Q: The target is a DUF2969 domain-containing protein from Secundilactobacillus: MSKKKQPVEVAIDEITLNGADALQVSIKDQVVGTIQTTEKGFEAQVGDDRPVKVKSQDEGVEYLIQAYNLHH

The starting binder is a nanobody, numbered sequentially along its chain: QVQLVESGGGLVQAGGSLRLSCAASGSIRYILSMGWYRQAPGKQRELVAAISSGGRTNYADSVKGRFTISRDNAKNTVYLQMNSLKPGDTAVYYCNLRQLYFGGSIDYWGQGTQVTVSS

Modelled complex:
Amino acid sequence: MSKKKQPVEVAIDEITLNGADALQVSIKDQVVGTIQTTEKGFEAQVGDDRPVKVKSQDEGVEYLIQAYNLHH
Amino acid sequence: QVQLVESGGGLVQAGGSLRLSCAASGSIRYILSMGWYRQAPGKQRELVAAISSGGRTNYADSVKGRFTISRDNAKNTVYLQMNSLKPGDTAVYYCNLRQLYFGGSIDYWGQGTQVTVSS
Repeated sequence: MSKKKQPVEVAIDEITLNGADALQVSIKDQVVGTIQTTEKGFEAQVGDDRPVKVKSQDEGVEYLIQAYNLHH
Repeated sequence: QVQLVESGGGLVQAGGSLRLSCAASGSIRYILSMGWYRQAPGKQRELVAAISSGGRTNYADSVKGRFTISRDNAKNTVYLQMNSLKPGDTAVYYCNLRQLYFGGSIDYWGQGTQVTVSS
């Protein structure tokens, strides 16, 4: 009996981080990281790693999904 | 372009129940929340219930304990179970979807479904 591969379930929550708006991204009920709006764009951060500049919140989500998939 | 189609409205006696459904289709990527708003004649549209993509729920005080929102992520469908309905719940109920859209978010709305509660 073959099993259908399920798409990665991504949950995005709007949060406040350091007094500013941010998105928290979770996969399978585990927080992967955040996307924070900055003066010059957006930063994606996996856990406590060094933030990475991204051009949009969509790119931030894709970056966090990629980081998750590297370890699963 | 996201389309929302509501169903499940109708006429019901006070104390009765209805279940609303809203199916979303189109260019859906990263949903932030889905929910239900309602508008009675001469009144402003008001939040009834919302559910985030992570499953957190938020209810208007007037419906807490009577209404339950739920979501089927695989079908991009949101449901509103409405119990113990009162004449004051009479309104057009609108489905809402908020998703990420270049640098921010965007809201999509359905055309509405009428709920009428008779005494």

A: All structures and binding outcomes here are computed, not measured.

Q: The binder's R29, in CDR1, forms salt bridges with the target's D58 and E62. What verdict would you give R to K at position 29?

A: Neutral; predicted binding is flat, and the starting design remains the running best. Lysine keeps only the bridge to E62, suggesting that the one to D58 is dispensable.

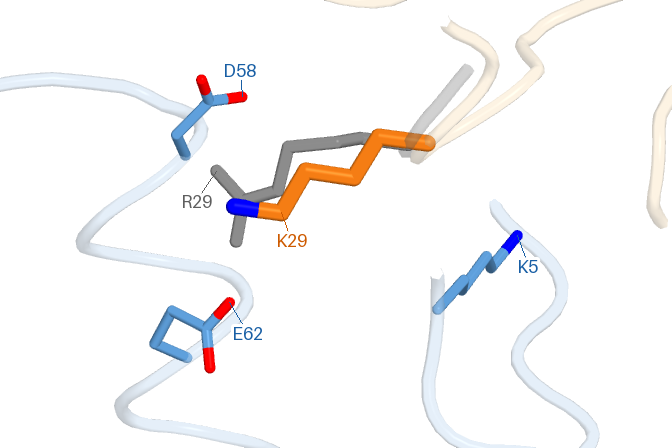
R to K at position 29 near target D58 and E62, with the old side chain gray, the new one orange and target residues blue. Only one of the repeated predictions is pictured each time, with dashes for its possible hydrogen bonds; the description keeps to bonds found in a majority of the models.

Q: The next mutant has R to P at position 29, L to H at 32 and G to S at 103. Besides R29's bridges, L32 packs on target I12, and G103 grazes target F42 and Q57. What is the expected affinity change?

A: A large decrease, with no reliable pose. Proline removes a charge and constrains the loop, while histidine puts polarity against a hydrocarbon side chain; either might contribute.

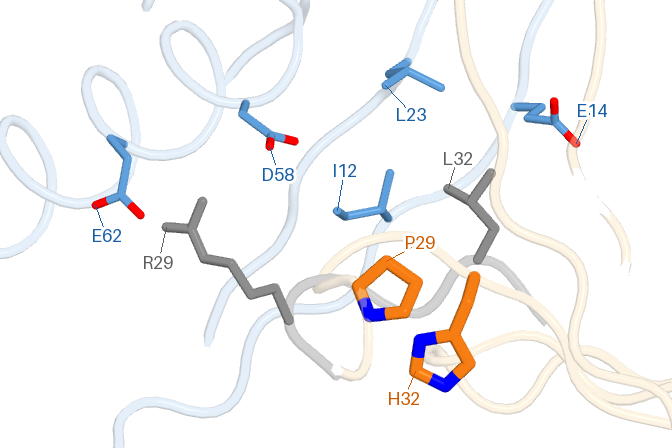
The swaps at 29 and 32, overlaid on the earlier pose near target I12, D58 and E62.

Q: Take R to Y at position 29, G to A at 54 and N to K at 58. R29 has its bridges, G54 brushes target A11 and D13, and binder N58 has no steady contact. Could these give a tighter hold?

A: Yes, a tighter predicted hold, and this becomes the running best. Y29 and K58 make no steady contact, but A54 packs on target D13. Binder Y30, L32 and R56 gain packing on target V10, L23 and D13, respectively. Closer packing may outweigh the lost bridges, though no single swap can be credited.

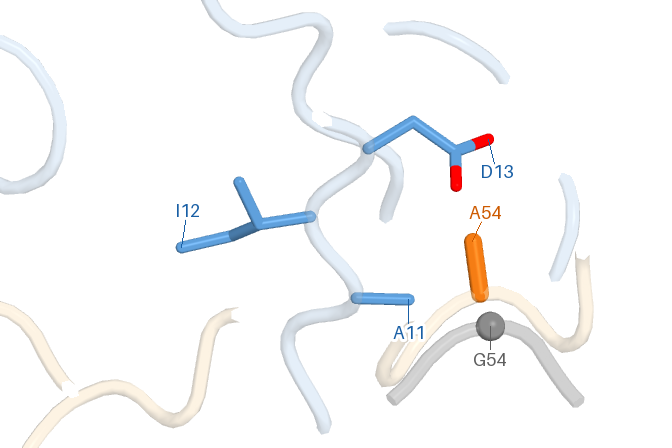
G to A at position 54 beside target A11, I12 and D13.

Q: On that design, I31 skims target I12, L32 packs on I12 and L23, and R56 packs and forms a salt bridge with D13. Would I to F at position 31, L to F at 32 and R to Y at 56 strengthen the grip?

A: No, the modelled grip is far weaker, without a dependable pose. The rings may crowd the target's strands, and the bridge to D13 is no longer possible.

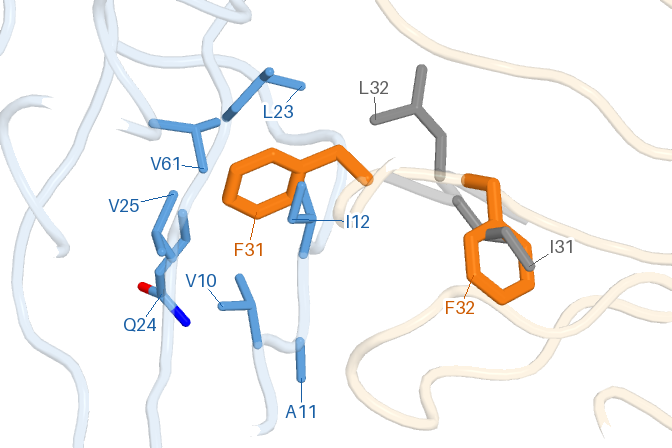
Phenylalanines at 31 and 32, overlaid on the earlier pose near target I12 and L23.

Q: Binder S53 hydrogen-bonds to the target's I12 backbone, R56 pairs with D13, and G103 grazes target S56 and D58. Which direction does affinity move with S to V at position 53, R to K at 56 and G to S at 103?

A: Sharply downward in the prediction, with no settled pose. Valine lacks serine's hydrogen-bonding hydroxyl, one plausible cause among the three swaps.

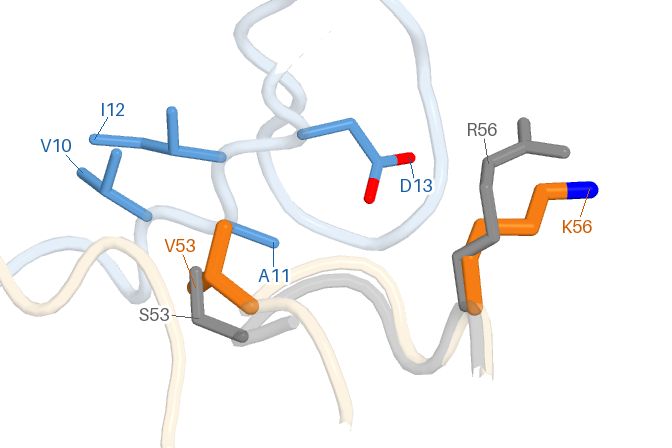
The swaps at 53 and 56, overlaid on the earlier pose near target I12 and D13.

Q: What verdict would you give S to R at position 53, F to L at 102 and G to A at 104? S53 has that backbone bond, while F102 and G104 brush target D58 and Q57, respectively.

A: Very unfavourable; predicted binding goes down and the pose is uncertain. Arginine may be too long to sit against the strand, though the CDR3 swaps could also matter.

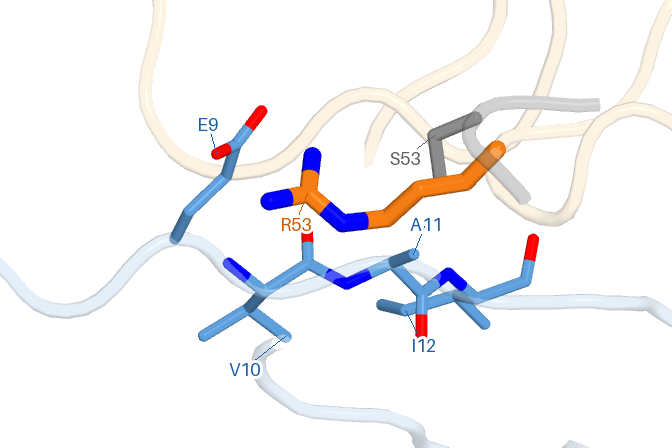
S to R at position 53, overlaid on the earlier pose near target A11 and I12.

Q: Binder I31 skims target I12, S33 has no steady contact, and L100 packs on target L23, Q57 and D58. What is the expected affinity change for I to D at position 31, S to R at 33 and L to R at 100?

A: A large decrease, with no trustworthy pose. Adding three charges around a partly hydrophobic surface may be costly.

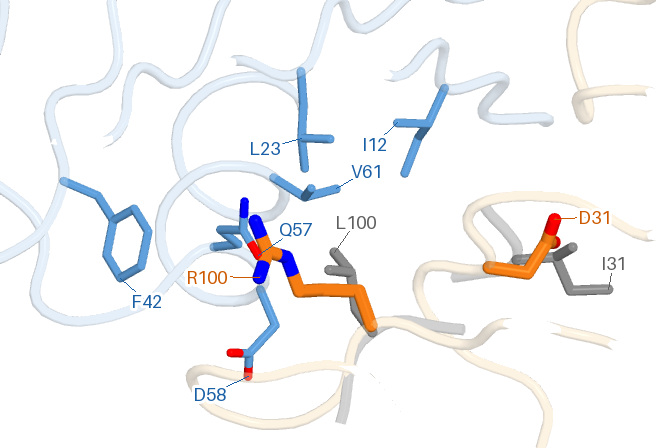
The swaps at 31 and 100, overlaid on the earlier pose near target I12, L23 and Q57.

Q: Could L to Y at position 32, R to G at 56 and G to Q at 103 tighten the hold? The old residues meet target I12 and L23, D13, and, lightly, S56 and D58, respectively.

A: No, the predicted hold is much looser, with no clear placement. Tyrosine may fit poorly against target I12, and glycine offers D13 no side chain.

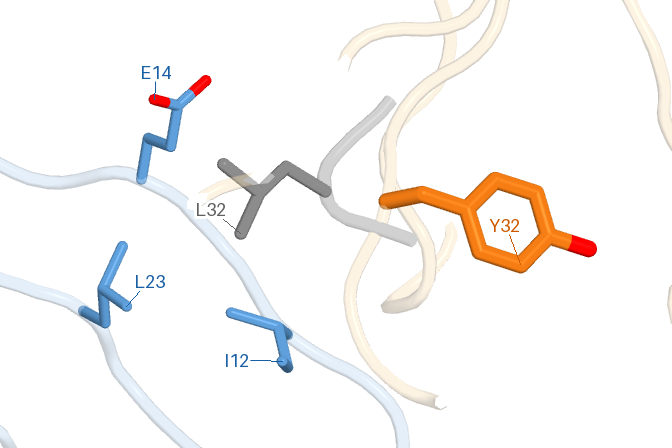
L to Y at position 32, overlaid on the earlier pose near target I12, E14 and L23.

Q: Binder I31 and L32 touch target I12, L32 also meets L23, and L100 rests on L23, Q57 and D58. Would I to M at position 31, L to R at 32 and L to W at 100 strengthen the grip?

A: No, the computed grip weakens greatly, and the pose is unreliable. A charge and a bulky ring probably substitute poorly for two compact leucines.

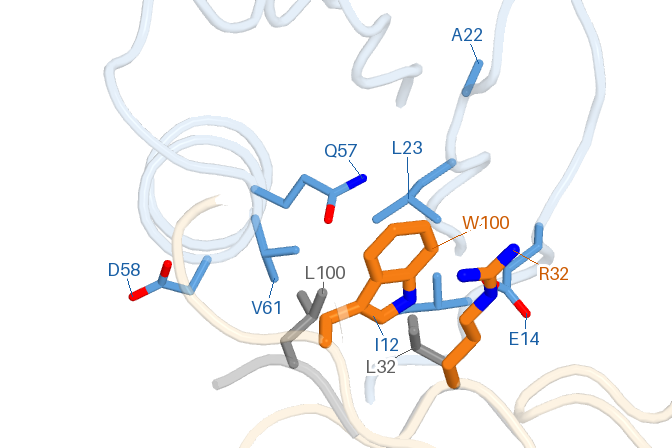
The swaps at 32 and 100, overlaid on the earlier pose near target I12, L23 and Q57.

Q: Which direction does affinity move with only L to H at position 32, where leucine packs on target I12 and L23?

A: Far downward, by prediction, with no convincing pose. This swap suffices alone, suggesting that these hydrophobic target residues favor an aliphatic partner over a polar ring.

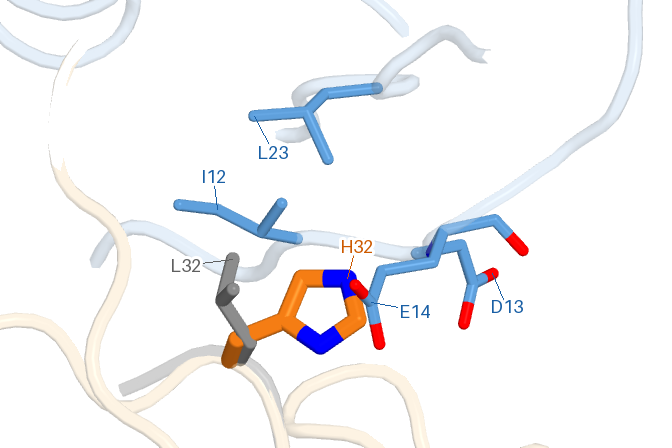
L to H at position 32, overlaid on the earlier pose near target I12 and L23.

Q: What verdict would you give L to V at position 100 alone, where leucine meets target L23, Q57 and D58?

A: Unfavourable; predicted binding goes down, and the pose is doubtful. Valine is hydrophobic but shorter, so leucine's reach and shape seem to matter.

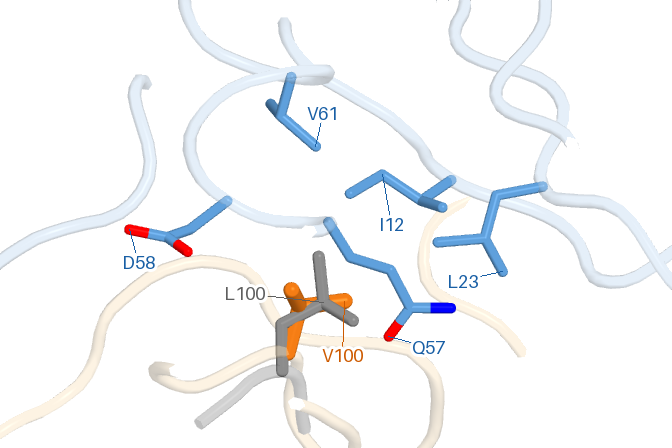
L to V at position 100 near target L23, Q57 and D58.

Q: Binder G103 only grazes target S56 and D58. What is the expected affinity change for G to H at position 103?

A: A decrease. H103 packs on target S56, but binder L100 loses its packing on D58. A side chain here may shift CDR3 at its neighbour's expense.

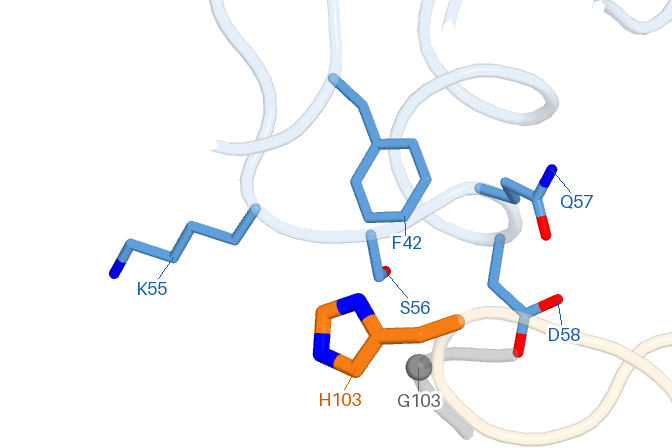
G to H at position 103 near target S56 and D58.

Q: Binder S105 has no steady target contact. Could S to I at position 105 give a tighter hold?

A: Yes, the modelled hold is tighter, making this the running best. I105 just brushes target E14, L23 and Q57. Binder Y29 gains a hydrogen bond to E62 and R98 packs on E14, while L32 and R56 lose packing on L23 and D13. The benefit may come from the interface resettling.

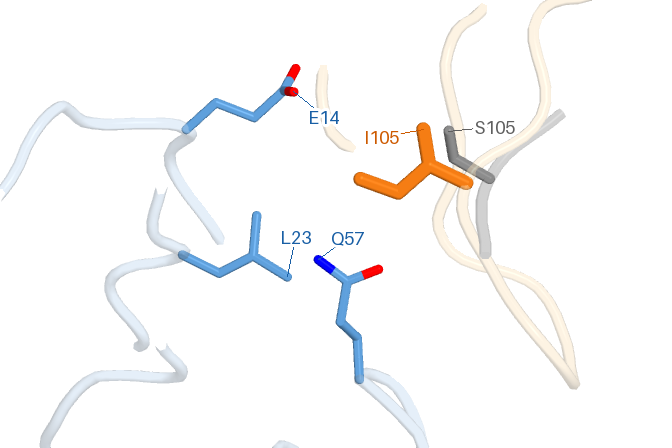
S to I at position 105 near target E14, L23 and Q57.

Q: Now binder I31 has no steady contact, R98 packs and forms a salt bridge with target E14, and L100 rests on Q57, D58 and V61. Would I to V at position 31, R to N at 98 and L to Y at 100 strengthen the grip?

A: No, the predicted grip is far weaker, with no firm pose. Asparagine cannot form the salt bridge, and tyrosine may overfill leucine's space.

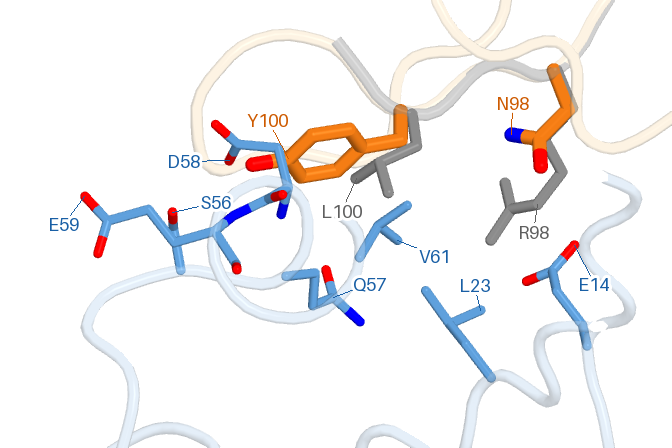
The swaps at 98 and 100, overlaid on the earlier pose near target E14, Q57 and V61.

Q: Binder Y29 hydrogen-bonds to target E62, L32 packs on I12 and E14, and R56 bridges to D13. Which direction does affinity move with Y to R at position 29, L to I at 32 and R to N at 56?

A: Upward in the prediction, giving a new running best. R29 regains both bridges, I32 keeps leucine's partners, N56 hydrogen-bonds to target D13, and L100 adds packing on I12. Restored charge pairing with preserved aliphatic packing may explain it, but the swaps' contributions are inseparable.

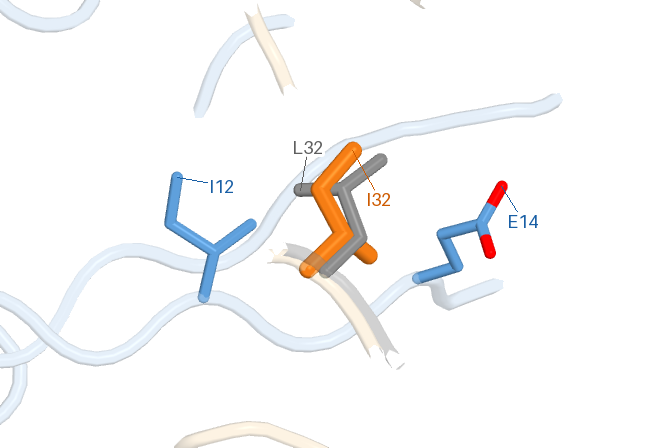
L to I at position 32 beside target I12 and E14.

Q: What verdict would you give R to D at position 29, S to G at 52 and L to G at 100? R29 bridges to target D58 and E62, S52 hydrogen-bonds to D13, and L100 packs on I12, Q57, D58 and V61.

A: Very unfavourable; computed binding goes down, leaving no credible pose. Aspartate probably repels the target's acids, and the glycines remove two contacting side chains.

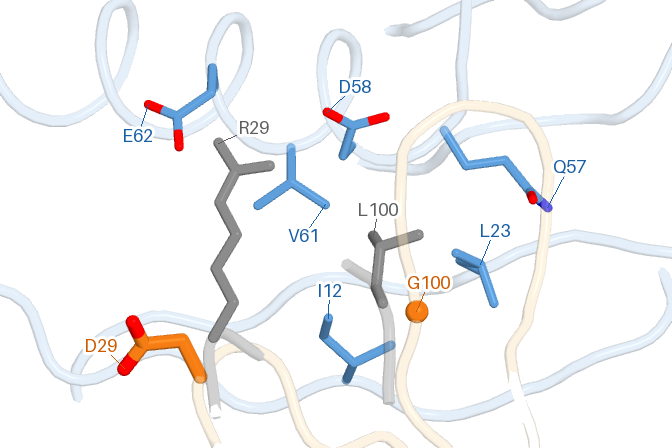
The swaps at 29 and 100, overlaid on the earlier pose near target I12, D58 and E62.

Q: What is the expected affinity change for S to H at position 52, where serine hydrogen-bonds to target D13?

A: A decrease. H52 packs on target D13 and bonds to the I12 backbone, but both it and binder N56 lose the hydrogen bonds to D13. The ring seems to disrupt a better polar arrangement.

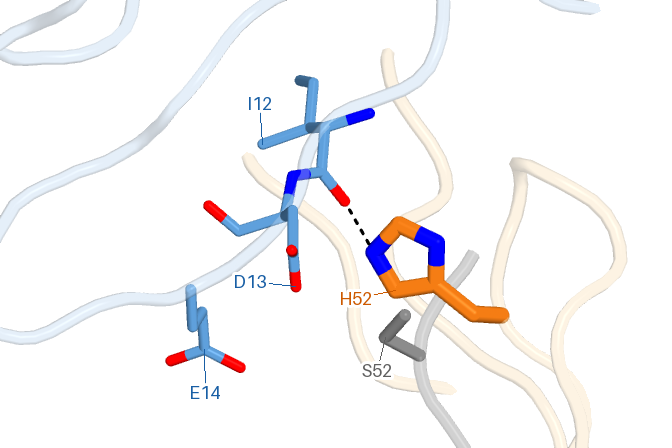
S to H at position 52 near target I12 and D13.

Q: Which design is best overall?

A: The one carrying I32, A54, N56, K58 and I105, with R29 restored. It has a confidently modelled interface and is predicted to bind far better than the start: QVQLVESGGGLVQAGGSLRLSCAASGSIRYIISMGWYRQAPGKQRELVAAISSAGNTKYADSVKGRFTISRDNAKNTVYLQMNSLKPGDTAVYYCNLRQLYFGGIIDYWGQGTQVTVSS

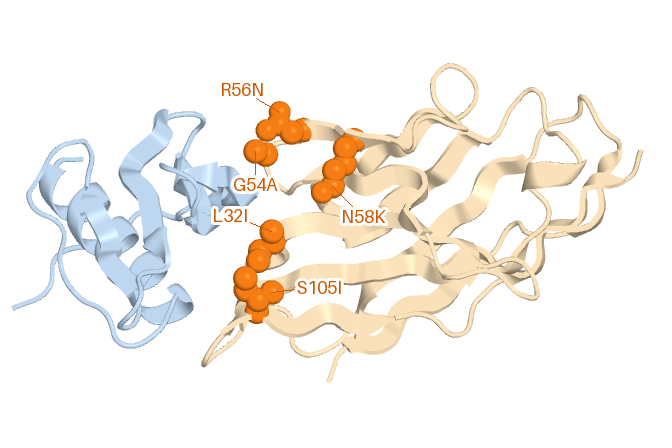
The final complex, with the target pale blue, the binder pale orange and side chains that differ from the start as orange spheres.

Q: What does this target want from a binder?

A: The predictions favor hydrophobic packing around target I12 and V61, bordered by polar partners. On the binder, that means leucine or isoleucine at 32, leucine at 100 and isoleucine at 105. Y30, never swapped, covers target V10, I12, V61 and I65 and hydrogen-bonds to E62.

Binder R29 pairs with target D58 and E62, though lysine and tyrosine are tolerated there, and R98 pairs with E14. Small polar side chains suit CDR2: S52 and N56 bond to target D13, and S53 to the I12 backbone. Binder G103 reaches target D58 through its backbone.

Single swaps argue against histidine at 32, 52 or 103 and valine at 100. Combined swaps suggest, less certainly, avoiding aromatic or charged residues at 32 and 100, proline or aspartate at 29, and replacing S53.